The target is a PaaI family thioesterase from Rhodovulum sulfidophilum.

Target sequence: MEIAERHSNAEGRMHGGVIASLLDAACGLPVRFIAPETDLVRAVTLTLSVSYIAAPKGPRVRATGRITGGGHRLVFSSGEVRDTDGRLIATATGSFKRLAPAAPGPTSKEPT

Starting nanobody, numbered sequentially along the chain: EVQLVESGGGLVQAGGSLRLSCVASGITLEIAFIAWYRQPPGNERDWVATIRYDFLFYADSVKGRFTVSRDNAKNTLYLQMNSLEPEDTATYYCWDDKNNIWGQGTLVTVSS

Folding the sequences together gives this model.
Amino acid sequence: MEIAERHSNAEGRMHGGVIASLLDAACGLPVRFIAPETDLVRAVTLTLSVSYIAAPKGPRVRATGRITGGGHRLVFSSGEVRDTDGRLIATATGSFKRLAPAAPGPTSKEPT
Amino acid sequence: EVQLVESGGGLVQAGGSLRLSCVASGITLEIAFIAWYRQPPGNERDWVATIRYDFLFYADSVKGRFTVSRDNAKNTLYLQMNSLEPEDTATYYCWDDKNNIWGQGTLVTVSS
């Protein structure tokens, strides 16, 4: 994933908060898909443990994540961030809780 | 306050193309978890596509025909719809996961 420069300094250094946000997104996104994949579920992060391994050499990194275990409600994922040369920048493990499907929008408009 | 406004809907013949826009205020789309949904007349909503950062996911029914993109400077999300079929007729909404907010929708009608 490419990160917009406004959350990194002009010299391209990316701080740990941005890396953690990327890992939260990468680990959490697969959690939201349940078969059949016609709707997303909402989910919240319960834990995210990040290990910072190296400083990125520029503004661009790629974050990836995958489910590693769990069930329908409590799901575990792992993820990693690499720079454009493939160097490992950070890793994470996380746990997520699935919520009810997206609010119905107007499952109903309020009954009249 | 968060607000999402869809536009670009209209009448188009089968096989045609249309681009929808979703303009956001009160959130920064670059970092938001945003999805496109559609609601066919008389039917339940269906998830269409999701973007967060550069993570893109599409429903199987639209893969290869629909493309999501984002203009961070305009804080606007786009849905490019190609090879439209009558089954794509629906009101299209964007949805912000964090705030659980829907736009007002834009109607797409695909005639045979």
């Amino acid at each position: 994933m490419e990160i917009a420069e406004r959350h990194s300094n002009a010299e391209g250094r990316m701080h740990g908060g941005v890396i953690a946000s990327l890992l939260d997104a990468a680990c959490g996104l697969p959690v939201r898909f349940i078969a059949p994949e016609t709707d997303l579920v909402r989910a919240v992060t319960l834990t995210l443990s990040v290990s910072y391994i190296a400083a990125p050499k520029g503004p661009r990194v790629r974050a990836t994540g995958r489910i590693t275990g769990g069930g329908h409600r409590l799901v575990f994922s792992s993820g990693e961030v690499r720079d454009t040369d493939g160097r490992l920048i950070a890793t994470a493990t996380g746990s997520f809780k699935r919520l009810a499907p997206a609010a119905p929008g107007p499952t109903s408009k309020e009954p009249t | 306050e968060v607000q999402l406004v869809e536009s670009g809907g209209g009448l188009v013949q089968a096989g045609g193309s249309l681009r929808l826009s979703c303009v956001a205020s009160g959130i920064t789309l670059e970092i938001a978890f945003i999805a496109w949904y559609r609601q066919p007349p008389g039917n339940e909503r269906d998830w269409v596509a999701t973007i967060r950062y550069d993570f893109l996911f599409y429903a199987d029914s639209v893969k290869g025909r629909f493309t999501v993109s984002r203009d961070n400077a305009k804080n606007t999300l786009y849905l490019q719809m190609n090879s439209l079929e009558p089954e794509d007729t629906a009101t299209y909404y964007c949805w912000d996961d964090k705030n659980n907010i829907w736009g007002q929708g834009t109607l797409v009608t695909v005639s045979s």

All structures and binding outcomes here are computed predictions, not measurements.

## Variant 1

The binder edits F33G+F55D are predicted to destabilize the complex severely. In the starting design, F33 in CDR1 rests against target L29, R32 and L40, and F55 in CDR2 covers target A25, A26, L29 and A63. The variant has no reliable pose. Losing two rings from a largely nonpolar surface is a likely cause, though their separate costs are unknown.

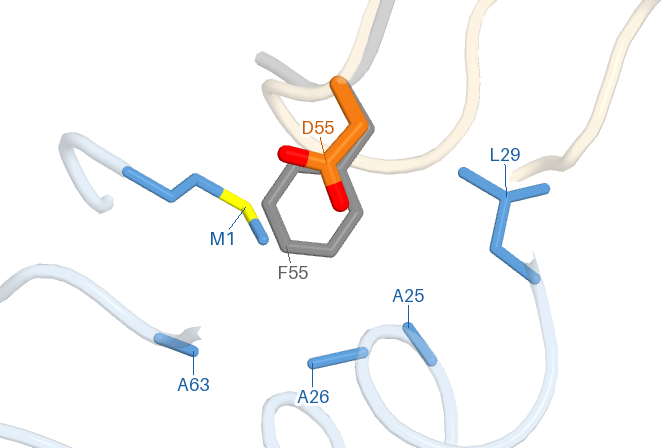
F55D near target A25, A26, L29 and A63, with the old side chain gray, the new one orange and target residues blue. Here and below, any dashes link polar atoms that lie close in one sampled model; the discussion ignores those that don't recur across predictions.

## Variant 2

With R52F+L56I, both in CDR2, predicted binding is weaker than for the starting design, which remains the running best. Binder R52 lies against target A25, while L56 has no consistent partner. The variant cannot be placed with confidence, and neither edit can be singled out.

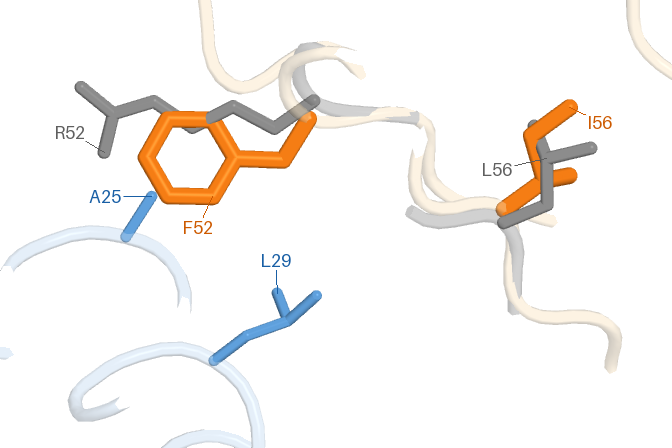
R52F+L56I, shown with target A25 and L29.

## Variant 3

N100L, in CDR3, is strongly disfavored by the calculation. The asparagine touches A103 in a target loop, whereas leucine yields no dependable pose. Leucine is similar in size but has no amide, so polarity may matter here.

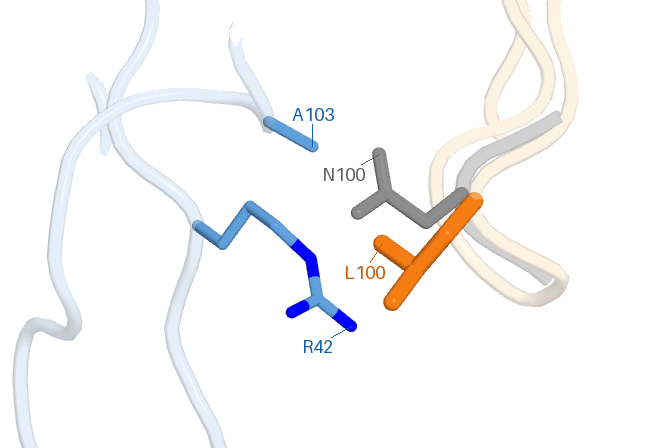
N100L beside target R42 and A103.

## Variant 4

T50I+F55Y, in CDR2, is predicted to stabilize the complex substantially and becomes the running best. Isoleucine keeps the threonine's contact with target L40, offering that leucine a more hydrophobic partner. Tyrosine retains target A25 but trades A26, L29 and A63 for I3, E5 and L22, a partly polar setting that may suit its hydroxyl. Binder D46, W95 and D97 also gain packing against target T38, L40 and R42, respectively. The benefit cannot be assigned to either edit alone.

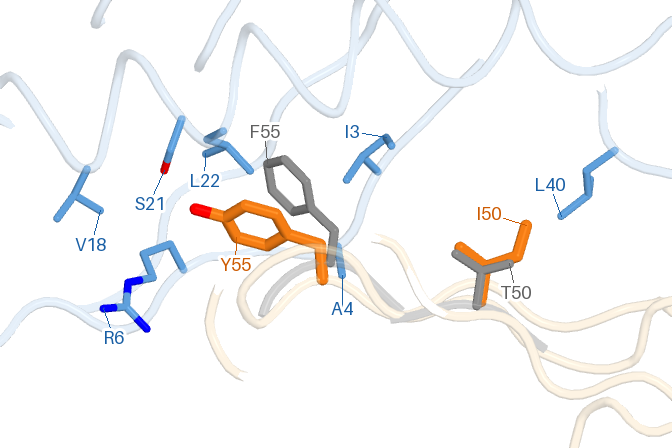
T50I+F55Y among target I3, A4, L22 and L40.

## Variant 5

I50T+F57K is expected to hurt considerably. In the running best, binder I50 meets target L40, and F57 in CDR2 meets target L29 and F33. In the variant the pose shifts: both new residues touch target F33, and the lysine pairs with target E37. Binder framework residues Y37 and R45 lose their links to target D39 and the L40 backbone. The new salt bridge apparently cannot make up for these losses.

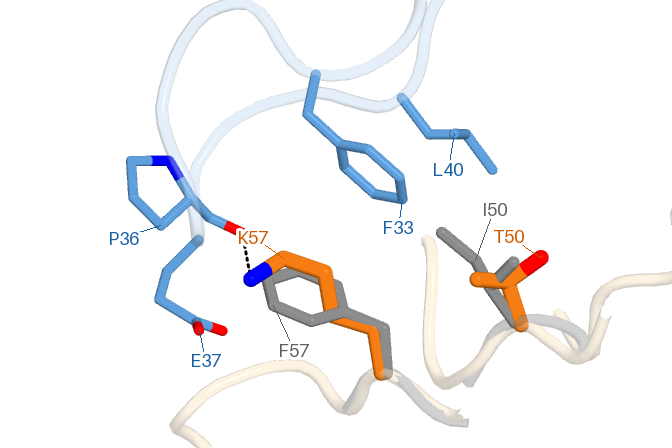
I50T+F57K with target F33, P36, E37 and L40.

## Variant 6

Predicted binding is much weaker with D97Q. This CDR3 aspartate forms salt bridges with target R32 and R42, and its backbone hydrogen-bonds to R42. Glutamine leaves the pose uncertain, probably because a neutral amide cannot balance two arginines.

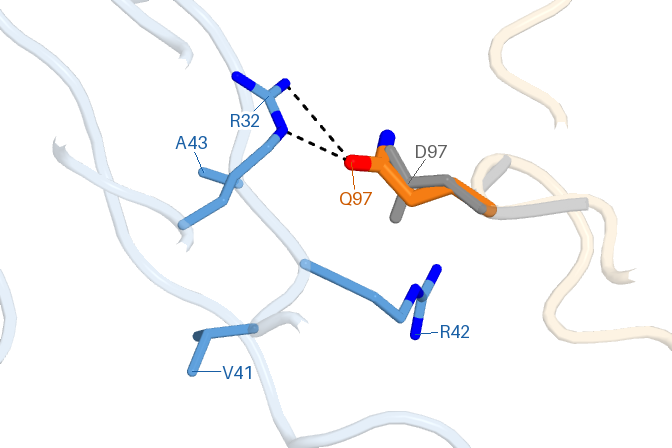
D97Q near target R32, V41, R42 and A43.

## Variant 7

W95P, in CDR3, is predicted to be highly deleterious. The tryptophan spans target L40, R42 and A102, and no trustworthy pose emerges without it. Proline removes that broad surface and may also distort the binder's backbone.

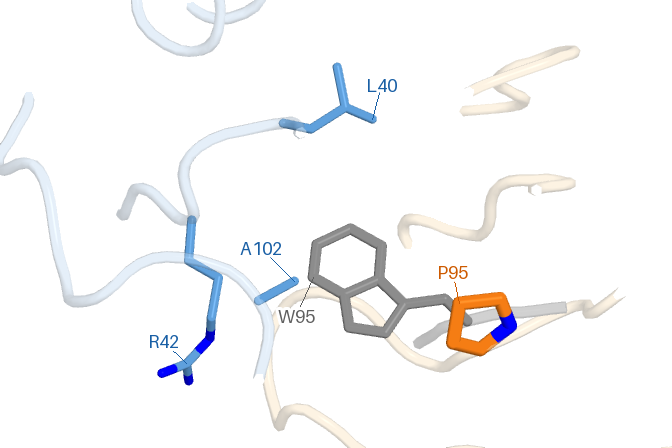
W95P with target L40, R42 and A102.

## Variant 8

The calculation heavily disfavors F33Q. Binder F33 packs against target L29, R32 and L40, while the glutamine variant has no well-defined pose. A flexible polar chain is presumably a poor substitute for a ring beside two leucines.

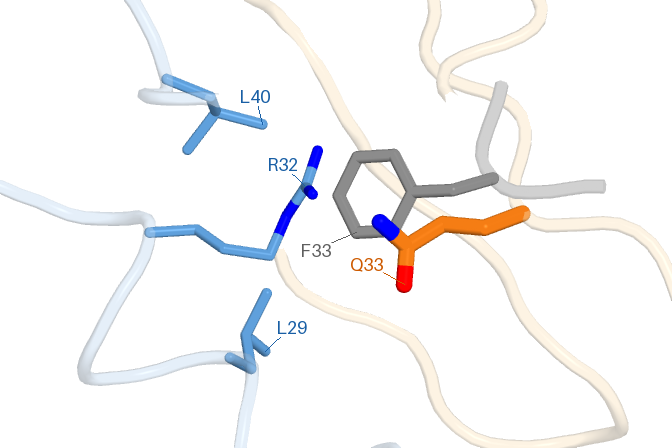
F33Q facing target L29, R32 and L40.

## Variant 9

L56I alone is predicted to be beneficial and joins the running best. The leucine only grazes target A4, and the isoleucine only grazes E5, so direct contact explains little. Nearby, binder I50 gains target L29, Y55 gains A63 but loses I3, and R52 comes close to the like-charged target R32. The β-branched side chain may act by adjusting CDR2. The result casts suspicion on R52F in variant 2, although the background there differs.

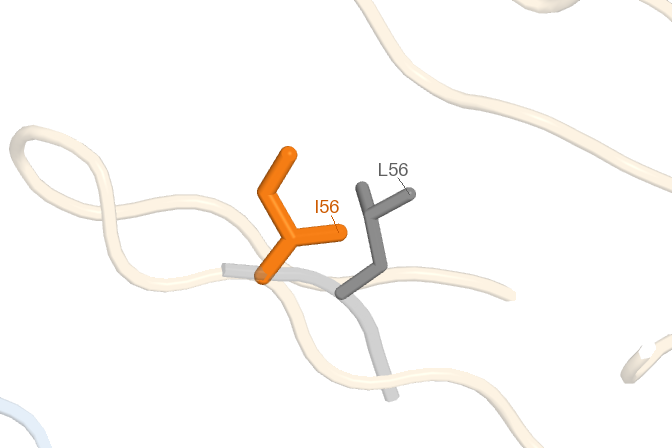
L56I, with no target residue close enough to be drawn.

## Variant 10

F33W+A35P, in CDR1, is predicted to destabilize the complex greatly. In the running best, binder F33 contacts target R32 and L40, and A35 just brushes L40. No credible pose is found for the variant. Crowding by the larger ring or backbone strain from proline could be responsible.

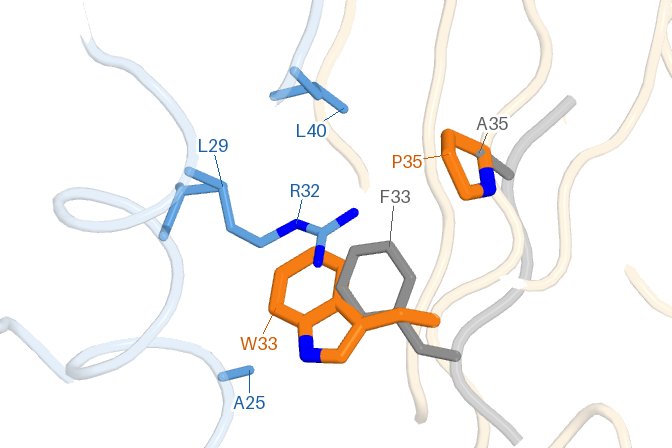
F33W+A35P with target A25, L29, R32 and L40.

## Variant 11

F33Y is expected to hurt. Tyrosine keeps the phenylalanine's contact with target R32 but loses L40, and the salt bridge from binder D97 to target R42 disappears. Together with F33Q, this suggests a site that tolerates polar groups poorly, even on an otherwise identical ring.

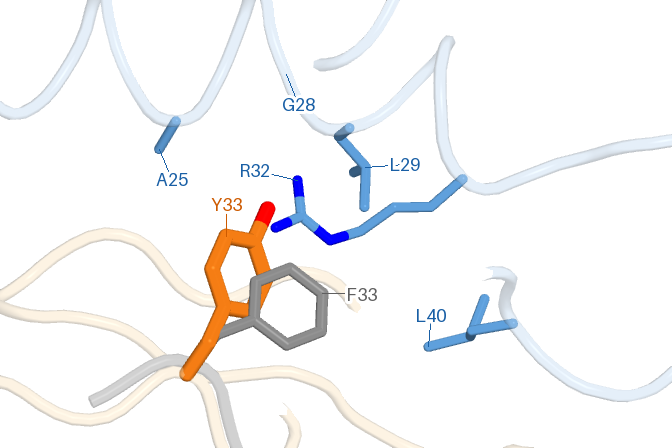
F33Y near target G28, L29, R32 and L40.

## Variant 12

Y55E makes predicted binding far weaker. Binder Y55 covers target A4, A25, A26, L29 and A63, whereas the glutamate variant has no convincing pose. A carboxylate is probably costly to bury against alanines and leucine, consistent with the result for F55D in variant 1.

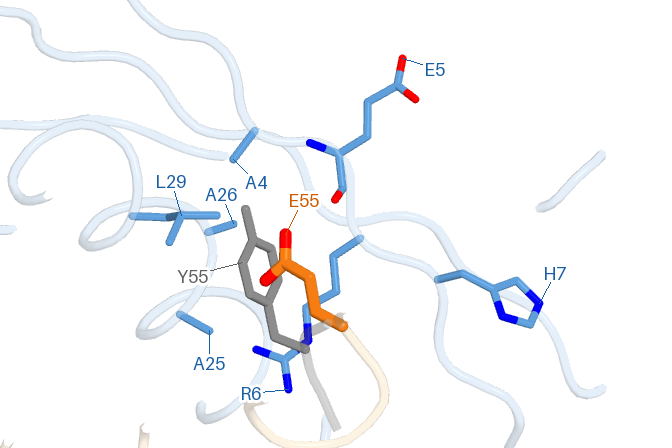
Y55E among target A4, E5, A25, A26 and L29.

## Variant 13

W95F is disfavored by the calculation. Phenylalanine retains target R42 and A102 but, unlike tryptophan, does not reach L40. CDR2 contacts also rearrange, with binder Y53 gaining a hydrogen bond to target D24 and D54 losing a salt bridge to target R6. The smaller ring seems to do part of the tryptophan's job, at less cost than proline.

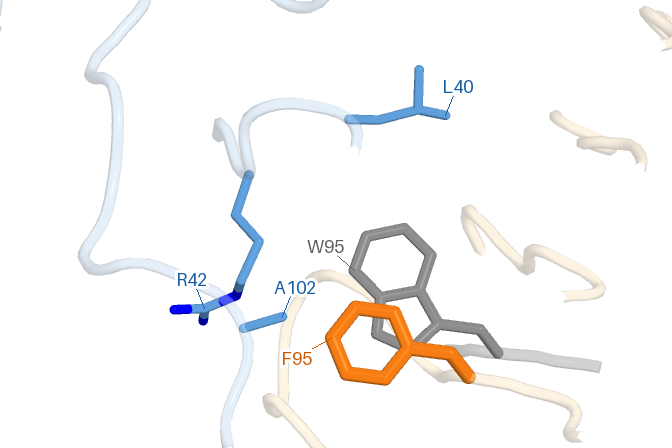
W95F beside target L40, R42 and A102.

## Variant 14

N100Y is predicted to be severely deleterious. In the running best, binder N100 packs against target R42, A102 and A103 and hydrogen-bonds to the A103 backbone. Tyrosine gives no reliable pose, perhaps because its bulky ring cannot reproduce that short polar link.

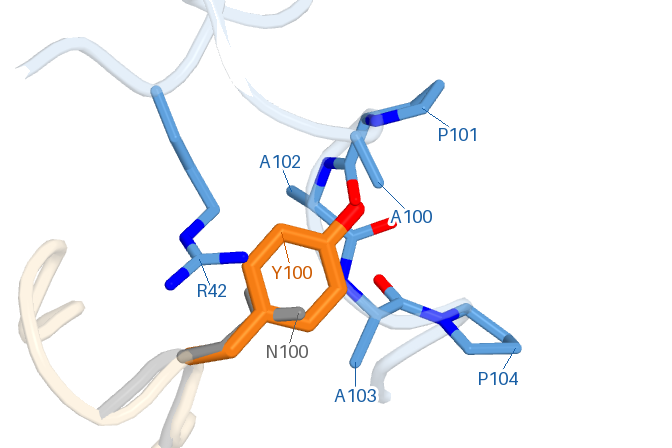
N100Y with target R42, P101, A102, A103 and P104.

## Variant 15

N100I is expected to hurt badly. Isoleucine still touches target R42 and A102 but loses A103 and the hydrogen bond. Binder D46, Y55 and W95 also lose target T38, A63 and L40, respectively. The leucine, tyrosine and isoleucine results all point to a need for the compact amide.

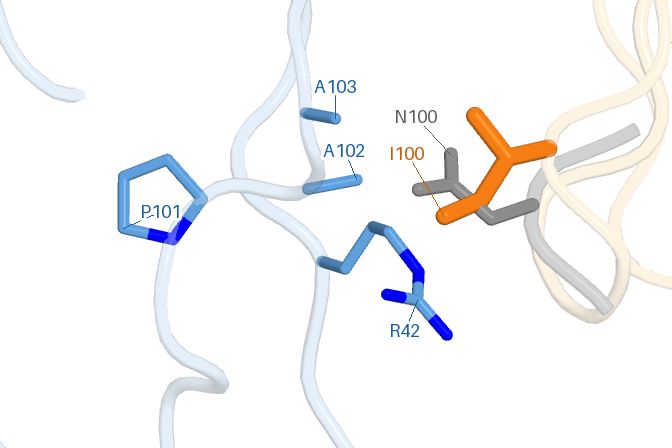
N100I next to target R42, P101, A102 and A103.

## Variant 16

D54Y, in CDR2, is predicted to destabilize the complex. The aspartate packs and forms a salt bridge with target R6, while tyrosine lies against target H7 and V18 instead. Binder F57 gains target M1, but the added packing apparently does not repay the lost charge pair.

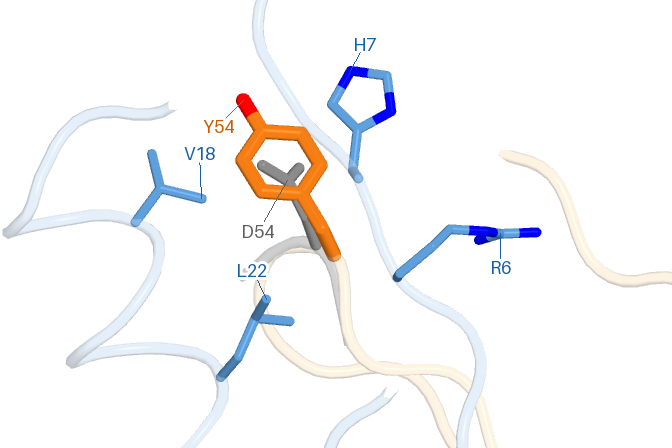
D54Y among target R6, H7, V18 and L22.

## Variant 17

Predicted binding is weaker with D54E. Glutamate keeps the charge yet loses the aspartate's salt bridge to target R6, making only marginal contact with target E5. Binder Y55 leaves target A26 and L29 for L22 and hydrogen bonds with S21 and the V18 backbone. Length therefore seems to matter at position 54, possibly through the placement of the neighboring ring.

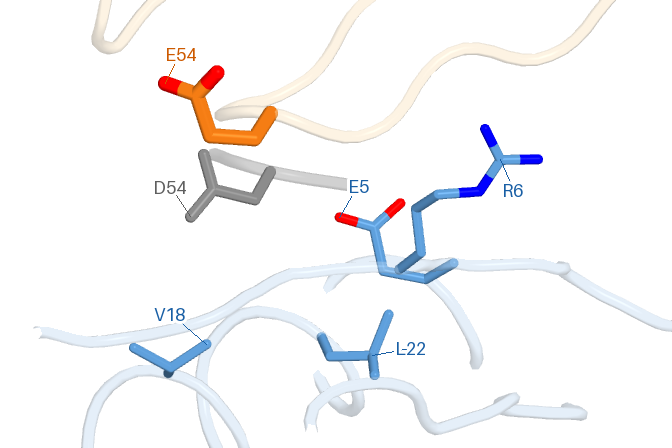
D54E with target E5, R6, V18 and L22.

## Variant 18

F57L is predicted to be deleterious. Binder F57 contacts target E2 and L29, whereas leucine contacts target L29 and F33, and binder W47 gains target T38. These exchanges do not clearly explain the outcome, though a flat ring may fit this surface better.

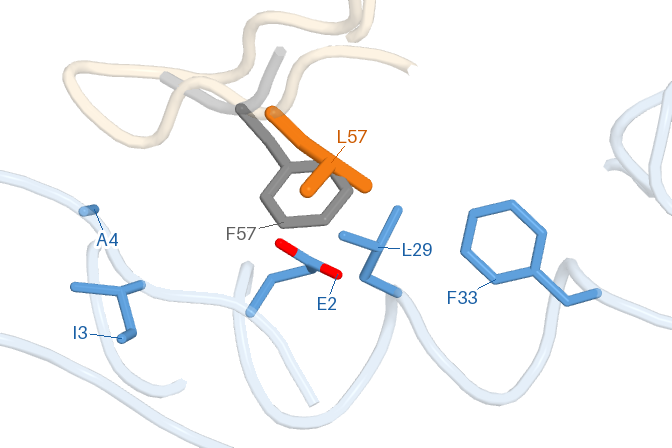
F57L near target E2, I3, L29 and F33.

## Variant 19

R52H is favored by the calculation and is carried forward. The arginine sits near the positively charged target R32, while the smaller, mostly neutral histidine packs against target A25. Binder Y53 gains packing and a hydrogen bond with target D24, and Y37 packs against target L40. The salt bridge from binder D54 to target R6 is lost, so it is evidently dispensable here. Relief of repulsion is plausible, but variant 2, with phenylalanine at this position, hints that size or polarity also matters.

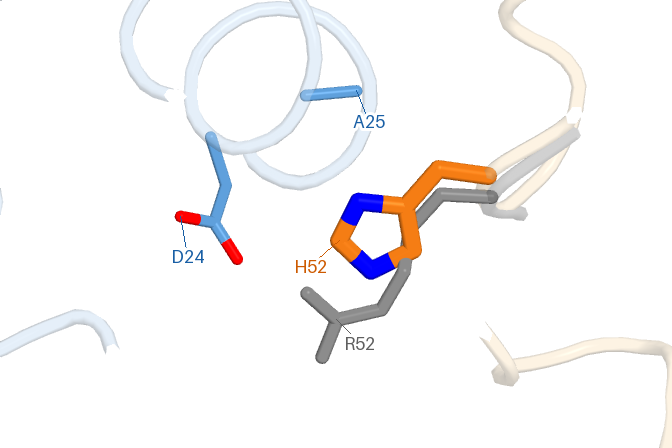
R52H beside target D24 and A25.

## What the target wants

The best design overall is variant 19, carrying T50I+R52H+F55Y+L56I, with a confidently modelled interface and much stronger predicted binding than the starting design.

Final sequence: EVQLVESGGGLVQAGGSLRLSCVASGITLEIAFIAWYRQPPGNERDWVAIIHYDYIFYADSVKGRFTVSRDNAKNTLYLQMNSLEPEDTATYYCWDDKNNIWGQGTLVTVSS

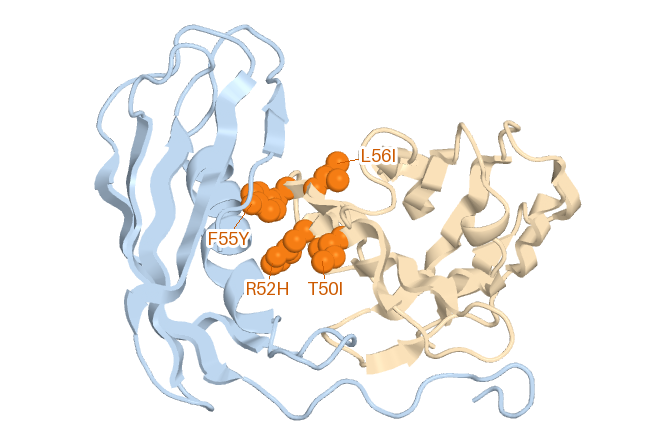
The final complex, with the target pale blue, the binder pale orange and side chains that differ from the start as orange spheres.

The predictions favor nonpolar coverage of target A25, A26, L29, F33 and L40. The binder supplies it with phenylalanines at 33 and 57, isoleucine at 50, tyrosine at 55 and tryptophan at 95, although I50 and Y55 are supported as improvements only jointly. Isoleucine is preferred at 56, where the final backbone hydrogen-bonds to target E5. Binder framework residues Y37, R45 and W47 engage the target loop from T38 to L40, but are not themselves varied.

At the polar sites, the predictions favor aspartate at binder position 97 for target R32 and R42, and asparagine at 100 for the target A103 backbone. Histidine is preferred to arginine at 52, and aspartate to glutamate or tyrosine at 54. The calculation argues against polar groups at 33, an acid at 55, leucine at 57, smaller residues at 95, removing the charge at 97, and hydrophobic or bulky replacements at 100.